Editing a minibinder against a DUF1667 domain-containing protein

Target, a DUF1667 domain-containing protein: MSRRITCIQCPMGCVMNVGFAENGEVTSVEGNSCGRGKKYAQAEAINPVRTVCGTVCARGCLEPVSYRTSAPVPKALAGDVAREAAGLSLCAPIVLGDVICENVCDTGISLIATKSIG

Starting binder: SKEKAIRILRRHIEELKNNPGSKYLYNILLEYANLFEEQDDPETTLETMEISFDEQGFNTPETKKLIEEIKKEL

Computed backbone of the complex, before any changes:
């Protein structure tokens, strides 16, 4: 897996390819013209982001509501997102696409219902 | 591996299908099986599942064993 990153550290504006292992670790940086560009690419690559999905119980329902984050969040926050989601007080009906939580973990990102229950 | 994790989870779902007192847990496990299939990061999916179980009261010896089995395969 690789990702293209454009350096903003010098006037050259080098376009670099950053290689990743499956676990998200940076394995290579190619295309940099200077050490500042390499360092910039490595720093940008080490904050992995993920769409977080899970379930929340809804009052009076035999099925949980499934959810996703509306945009990727830092992977390190996934547990905190799940914990905040688990504390929600939801009642049927829930419609697919409903925002069940705004500004989760102070990210400005919402949790979106991925199924209807009701 | 993700495939083994899904296999373990599906086996437990089949066992719950034959146990009439387990309907809500059955539905939750079905949702997580779907999430494991859909998501590219099974470690994050497992973390979310474990936290949801702890916070929502599904923290039984059987579910703890299930989570530990999945952890070993990831």
């Amino acid at each position: 897996m690789s990702r293209r990153i454009t350096c903003i550290q010098c006037p050259m504006g080098c376009v670099m390819n950053v290689g990743f292992a499956e676990n998200g670790e940076v394995t290579s940086v190619e295309g940099n013209s200077c050490g500042r560009g390499k360092k910039y690419a490595q720093a940008e690559a080490i904050n992995p982001v993920r769409t977080v999905c899970g379930t929340v119980c809804a009052r009076g329902c035999l099925e949980p509501v499934s959810y996703r984050t509306s945009a990727p969040v830092p992977k390190a926050l996934a547990g905190d997102v799940a914990r905040e989601a688990a504390g929600l007080s939801l009642c049927a009906p829930i419609v697919l696409g409903d925002v069940i939580c705004e500004n989760v973990c102070d990210t400005g990102i919402s949790l979106i219902a991925t199924k209807s229950i009701g | 591996s993700k495939e083994k994790a899904i296999r373990i989870l599906r086996r437990h779902i089949e066992e719950l299908k034959n146990n009439p007192g387990s309907k809500y847990l059955y539905n939750i496990l079905l949702e997580y099986a779907n999430l494991f299939e859909e998501q590219d990061d099974p470690e994050t999916t497992l973390e979310t599942m474990e936290i949801s179980f702890d916070e929502q009261g599904f923290n039984t010896p059987e579910t703890k064993k299930l989570i530990e089995e999945i952890k070993k395969e990831l």

Every structure and outcome here is computed, not measured in an experiment.

Q: What happens with Tyr32 to Trp and Asn34 to Lys, both in the binder's second helix?

A: The variant is predicted to bind better and becomes the parent sequence. Like Tyr, Trp32 lies against target Gly54 and Thr55 and hydrogen bonds to Thr55, though the bond to that residue's backbone goes. Its broader ring may cover this strand better, but Lys34, despite lacking a steady contact, could also contribute.

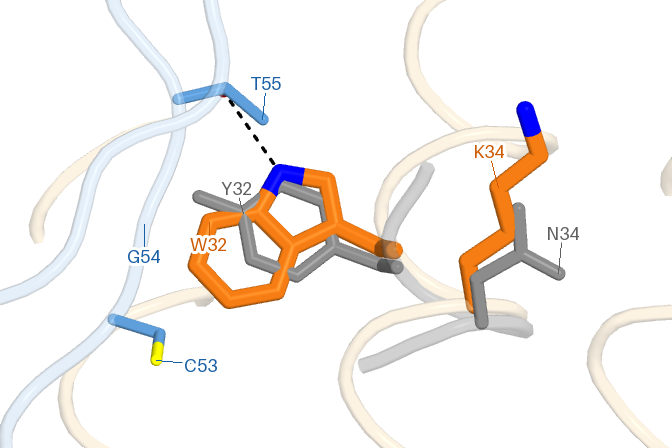
Tyr32 to Trp and Asn34 to Lys, old side chains gray and new orange, with target Cys53, Gly54 and Thr55 in blue. Here and below, any dashes link polar atoms that lie close in one sampled model; only those that persist from model to model count as bonds in the text.

Q: How do Trp32 to Phe, Glu55 to Asn and Phe58 to Lys fare?

A: They score far below the parent sequence and are dropped. Phe32 cannot hydrogen bond to target Thr55, neutral Asn55 in the third helix loses the salt bridge to target Arg83, and loop residue Lys58 leaves target Cys57. Any of these losses could matter.

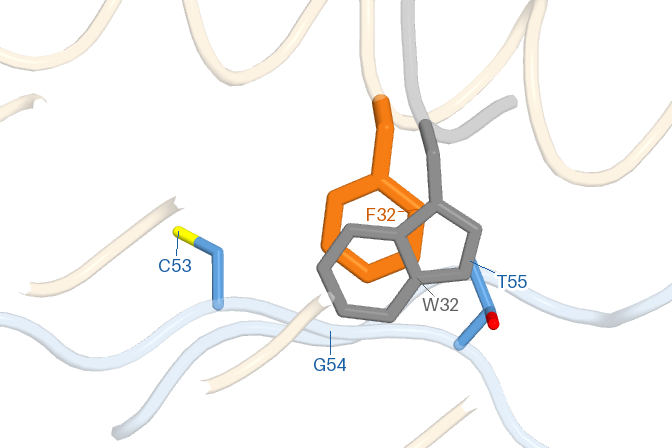
Trp32 to Phe beside target Cys53, Gly54 and Thr55.

Q: What about Asp41 to Lys and Thr48 to Val?

A: The calculation strongly disfavors the pair, and the variant cannot be placed reliably on the target. In the parent sequence, loop residue Asp41 forms salt bridges with target Arg50 and Lys75, which Lys would probably repel. Val48 also lacks a hydroxyl to reproduce Thr48's bond to the target's Cys53 backbone.

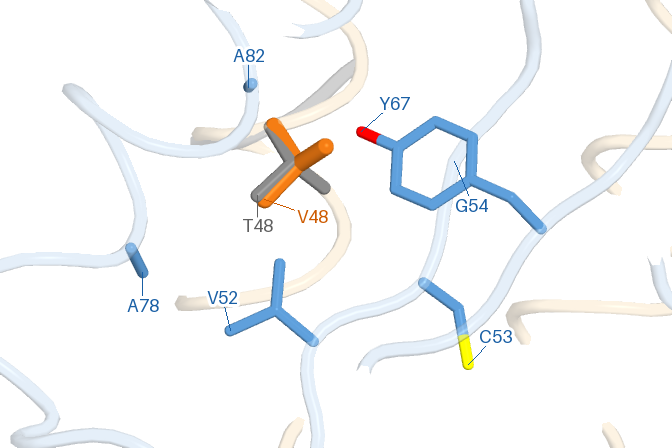
Thr48 to Val, overlaid on the parent sequence's pose, near target Cys53, Ala78 and Ala82.

Q: What follows from Glu15 to Lys and Ile28 to Val?

A: The predicted effect is neutral, so the parent sequence stays. Position 15, in the first helix, has no lasting target contact. The smaller Val28 still reaches target Pro64, suggesting that Ile's extra carbon is dispensable.

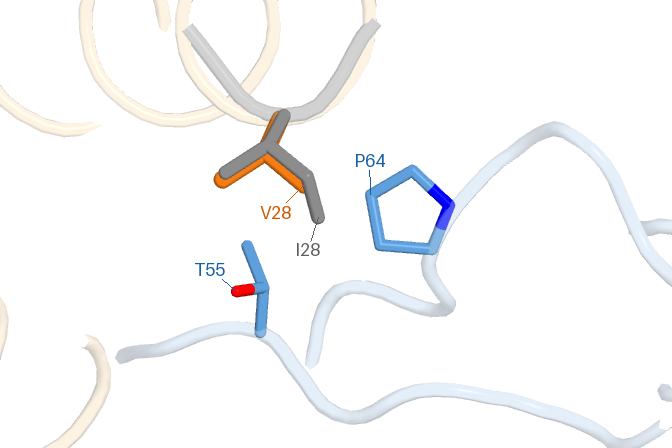
Ile28 to Val with target Thr55 and Pro64.

Q: How do Gln39 to Val and Glu47 to Ile compare?

A: They score level with the parent sequence and are not kept. Gln39 rests against target Cys53, which Val only grazes, while position 47 skims target Gly79 with either side chain. Neither original residue seems to contribute much.

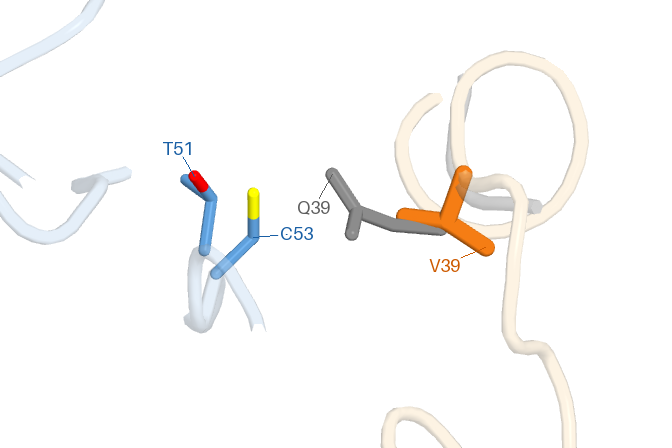
Gln39 to Val near target Thr51 and Cys53.

Q: What do Trp32 to Asn and Thr45 to Gln do?

A: Predicted binding hardly moves, and neither edit is retained. Asn32 keeps a hydrogen bond to target Thr55 but gives up the ring's packing. Binder Gln45 and Gln39 gain bonds to the target backbone at Cys53 and Thr51, respectively, which may compensate.

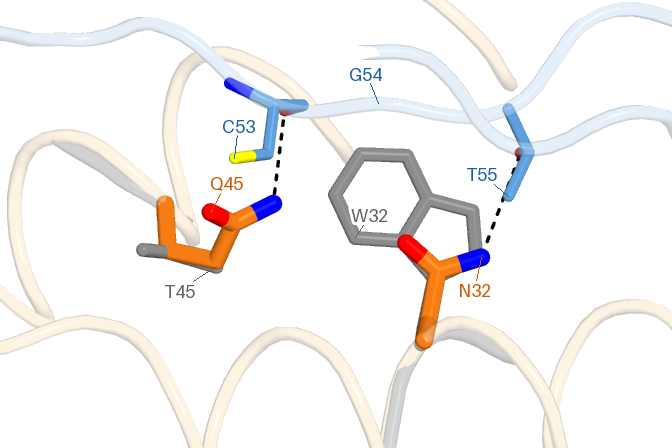
Trp32 to Asn and Thr45 to Gln along target Cys53, Gly54 and Thr55.

Q: And Glu31 to Arg, Thr44 to Gly and Glu47 to Asp?

A: This variant is predicted to bind worse and is discarded. Arg31 replaces a salt bridge to target Lys115 with a nearby like charge, and binder Asp41 loses its bridge to target Lys75. Positions 44 and 47 have little contact to lose, although Gly may destabilize the third helix.

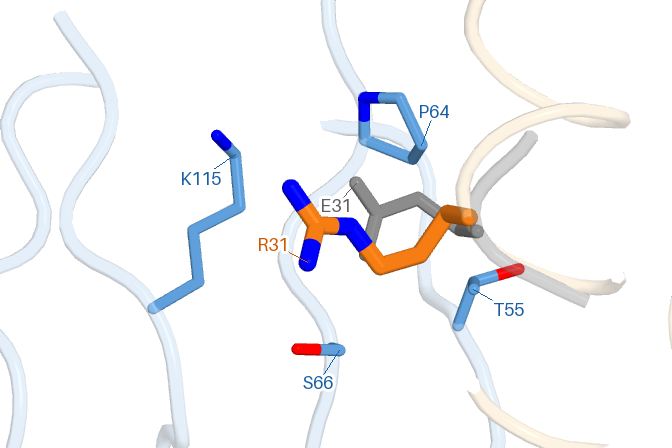
Glu31 to Arg among target Thr55, Pro64, Ser66 and Lys115.

Q: Where do Tyr24 to Met, Asn27 to Met and Ile51 to Gln leave the design?

A: It scores about the same, so the parent sequence stands. Met24 keeps target Leu62 but loses Cys57 and Glu63, and Met27 drops the bond to the target's Leu62 backbone. Gln51 trades some packing for a hydrogen bond to target Arg83. Binder Glu55 and Gln56 also lose polar links, so the contacts do not explain the tie.

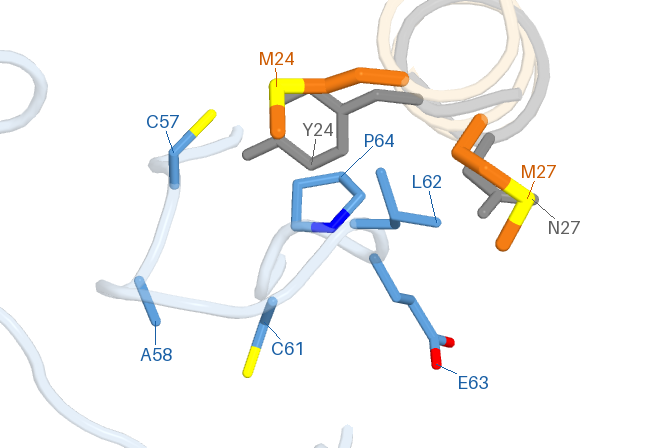
Tyr24 to Met and Asn27 to Met by target Cys57, Leu62 and Glu63.

Q: What comes of Tyr24 to Phe and Glu31 to Asp?

A: The calculation shows no clear preference, and the edits are set aside. Phe24 loses target Glu63 but still meets Cys57 and Leu62. Asp31 leaves target Pro64 yet preserves the salt bridge to Lys115, so ring and charge may suffice here.

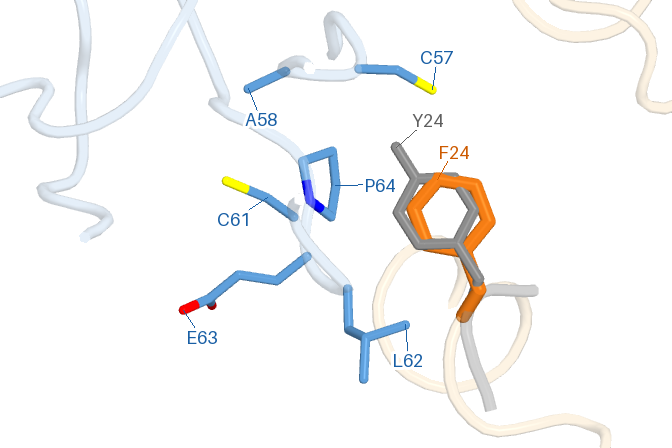
Tyr24 to Phe by target Cys57, Leu62 and Glu63.

Q: What if Ser22 to Leu accompanies Ile28 to Val?

A: Predicted binding is essentially unchanged, and neither edit goes forward. Loop position 22 has no steady partner before or after, and Val28 maintains the nonpolar contact with target Pro64.

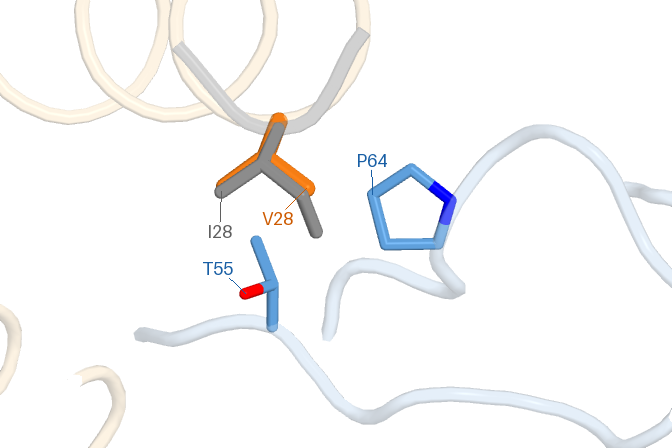
Ile28 to Val near target Thr55 and Pro64.

Q: How do Glu3 to Tyr and Leu35 to Ile fare?

A: The pair scores above the parent sequence and is carried forward. Ile35 covers target Cys53 and Gly54 as Leu does, while position 3 makes no steady contact. Binder Glu31 gains contact with target Thr55, and binder Gln39 slips off target Cys53. Ile's branching may suit the strand, but neither edit is isolated.

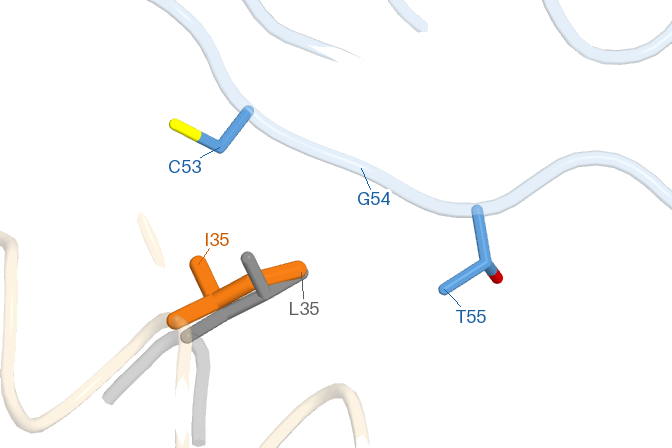
Leu35 to Ile beside target Cys53, Gly54 and Thr55.

Q: What about Ile28 to Val with Thr48 to Glu?

A: The predicted effect is negligible, leaving the parent sequence in place. Val28 still meets target Pro64. Glu48 reaches target Val52 and forms a salt bridge with Arg50, but binder Asp41 loses its own bridge to that arginine, so one acid may simply replace another.

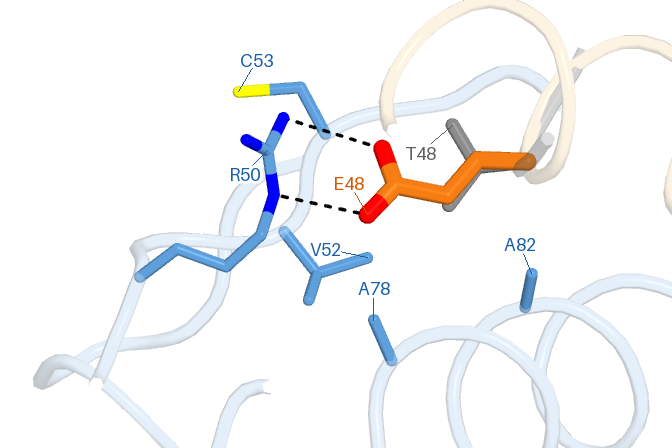
Thr48 to Glu among target Arg50, Val52, Ala78 and Ala82.

Q: What results from Asn27 to His, Asp41 to Lys and Ile51 to Met?

A: The variant is predicted to bind far worse and is dropped. Lys41 loses both salt bridges and puts positive charge beside target Arg50. His27 forfeits the bond to the target's Leu62 backbone, while Met51 retains Ile's contacts. Both variants with Lys41 fall sharply, pointing to the charge reversal without isolating it.

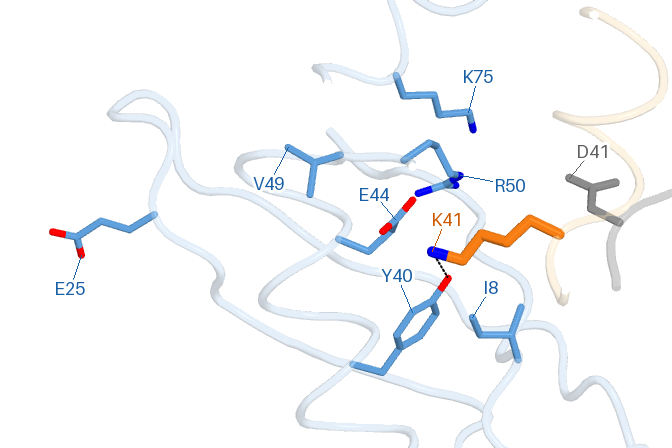
Asp41 to Lys with target residues including Arg50 and Lys75.

Q: How do Gln39 to Tyr and Glu47 to Ile compare?

A: They are disfavored by the calculation and not kept. Tyr39 sits more fully against target Thr51 and Cys53, and position 47 still only brushes target Gly79. The contacts offer no clear reason for the decline.

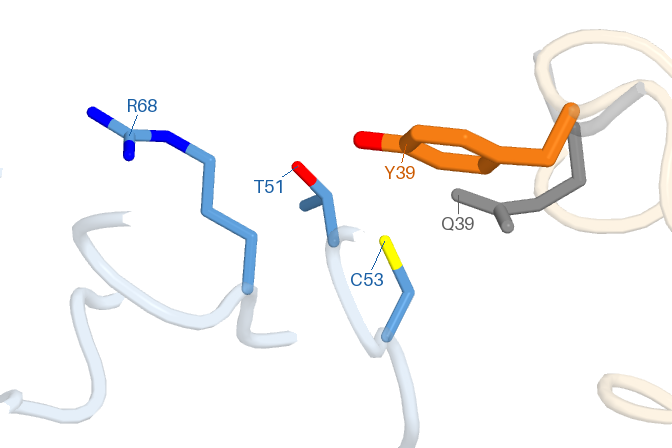
Gln39 to Tyr near target Thr51, Cys53 and Arg68.

Q: What do Ile51 to Lys, Gln56 to Val and Phe58 to Asn do?

A: Their predicted effect is negative, so the parent sequence remains. Val56 cannot make Gln's hydrogen bonds to the target backbone at Thr55 and Cys57, and Asn58 leaves target Cys57. Lys51 keeps Ile's contacts, though its charge may sit poorly beside target Arg83.

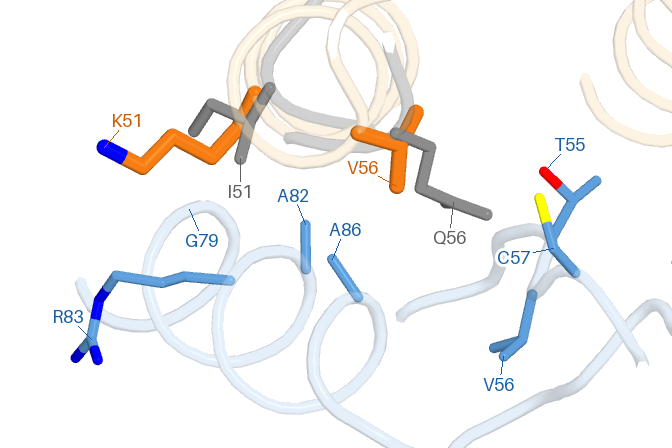
Ile51 to Lys and Gln56 to Val with target Thr55, Cys57, Arg83 and Ala86.

Q: And Thr48 to Asn with Gln56 to Asn?

A: This variant scores below the parent sequence and is discarded. Asn48 loses target Ala78. Asn56 has Gln's amide but is apparently too short to make the backbone bonds to target Thr55 and Cys57. A new bond from binder Ser52 to target Thr55 seems not to compensate.

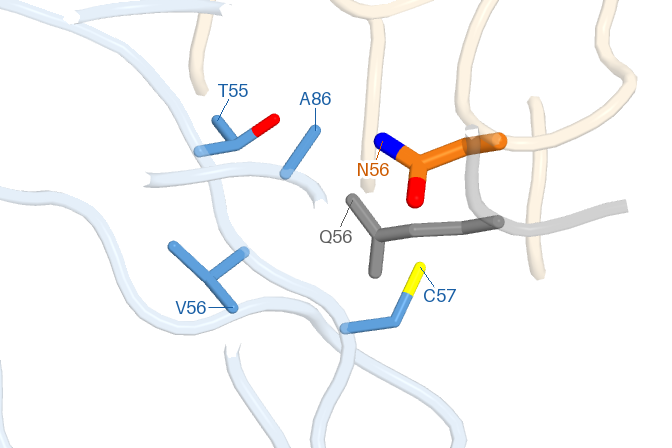
Gln56 to Asn near target Thr55, Val56, Cys57 and Ala86.

Q: What happens with Leu16 to Ile, Ile28 to Val and Phe58 to Leu?

A: The calculation favors this variant, which becomes the parent sequence. Val28 holds target Pro64, position 16 has no steady target contact, and binder Leu58 and Gln56 no longer pack against target Cys57. These contacts do not explain the gain. Earlier variants with Val28 are neutral, hinting at the other edits or the combination.

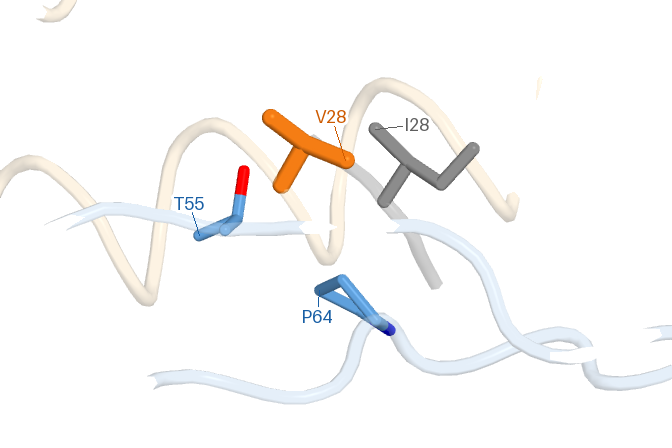
Ile28 to Val beside target Thr55 and Pro64.

Q: What comes of Asn27 to Gln, Glu31 to Asp and Ile51 to Ser?

A: The predicted effect is strongly negative, and the edits are dropped. Gln27 loses the bond to the target's Leu62 backbone, and little Ser51 gives up most of Ile's contact with target Gly79, Ala82 and Arg83. Asp31 keeps its salt bridge and is tolerated in an earlier variant, making the other two edits likelier causes.

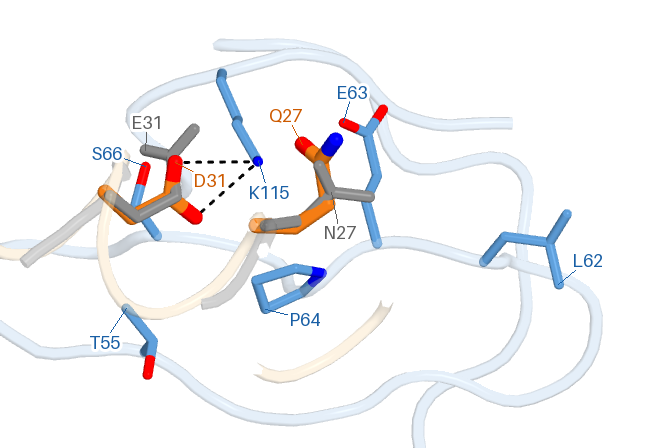
Glu31 to Asp and Asn27 to Gln with target Leu62, Glu63, Pro64 and Lys115.

The best design overall scores far above the start. It carries Glu3 to Tyr, Leu16 to Ile, Ile28 to Val, Tyr32 to Trp, Asn34 to Lys, Leu35 to Ile and Phe58 to Leu.

Final binder: SKYKAIRILRRHIEEIKNNPGSKYLYNVLLEWAKIFEEQDDPETTLETMEISFDEQGLNTPETKKLIEEIKKEL

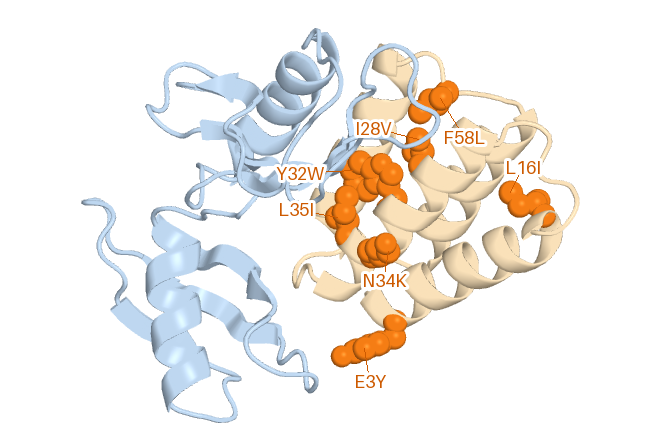
The final complex, with the target pale blue, the binder pale orange and side chains that differ from the start as orange spheres.

On the binder's second helix, the predictions favor Trp32 and Ile35 over the target strand from Cys53 to Thr55, with a hydrogen bond from position 32. A branched nonpolar residue at 28 suits target Pro64, while a ring at 24 and Asn27 fit the target loop around Leu62, though one variant replaces both without penalty. On the third helix, they favor Thr48 and a substantial side chain such as Ile51 against the target helix, and Gln56 for its reach to the target backbone.

The predictions also favor acids at binder positions 31, 41 and 55, facing target Lys115, the Arg50 and Lys75 pair, and Arg83, respectively. They argue against positive charge at 31 and especially 41, shorter side chains at 56, and Ser at 51. Because every variant combines edits, each of these preferences remains an inference.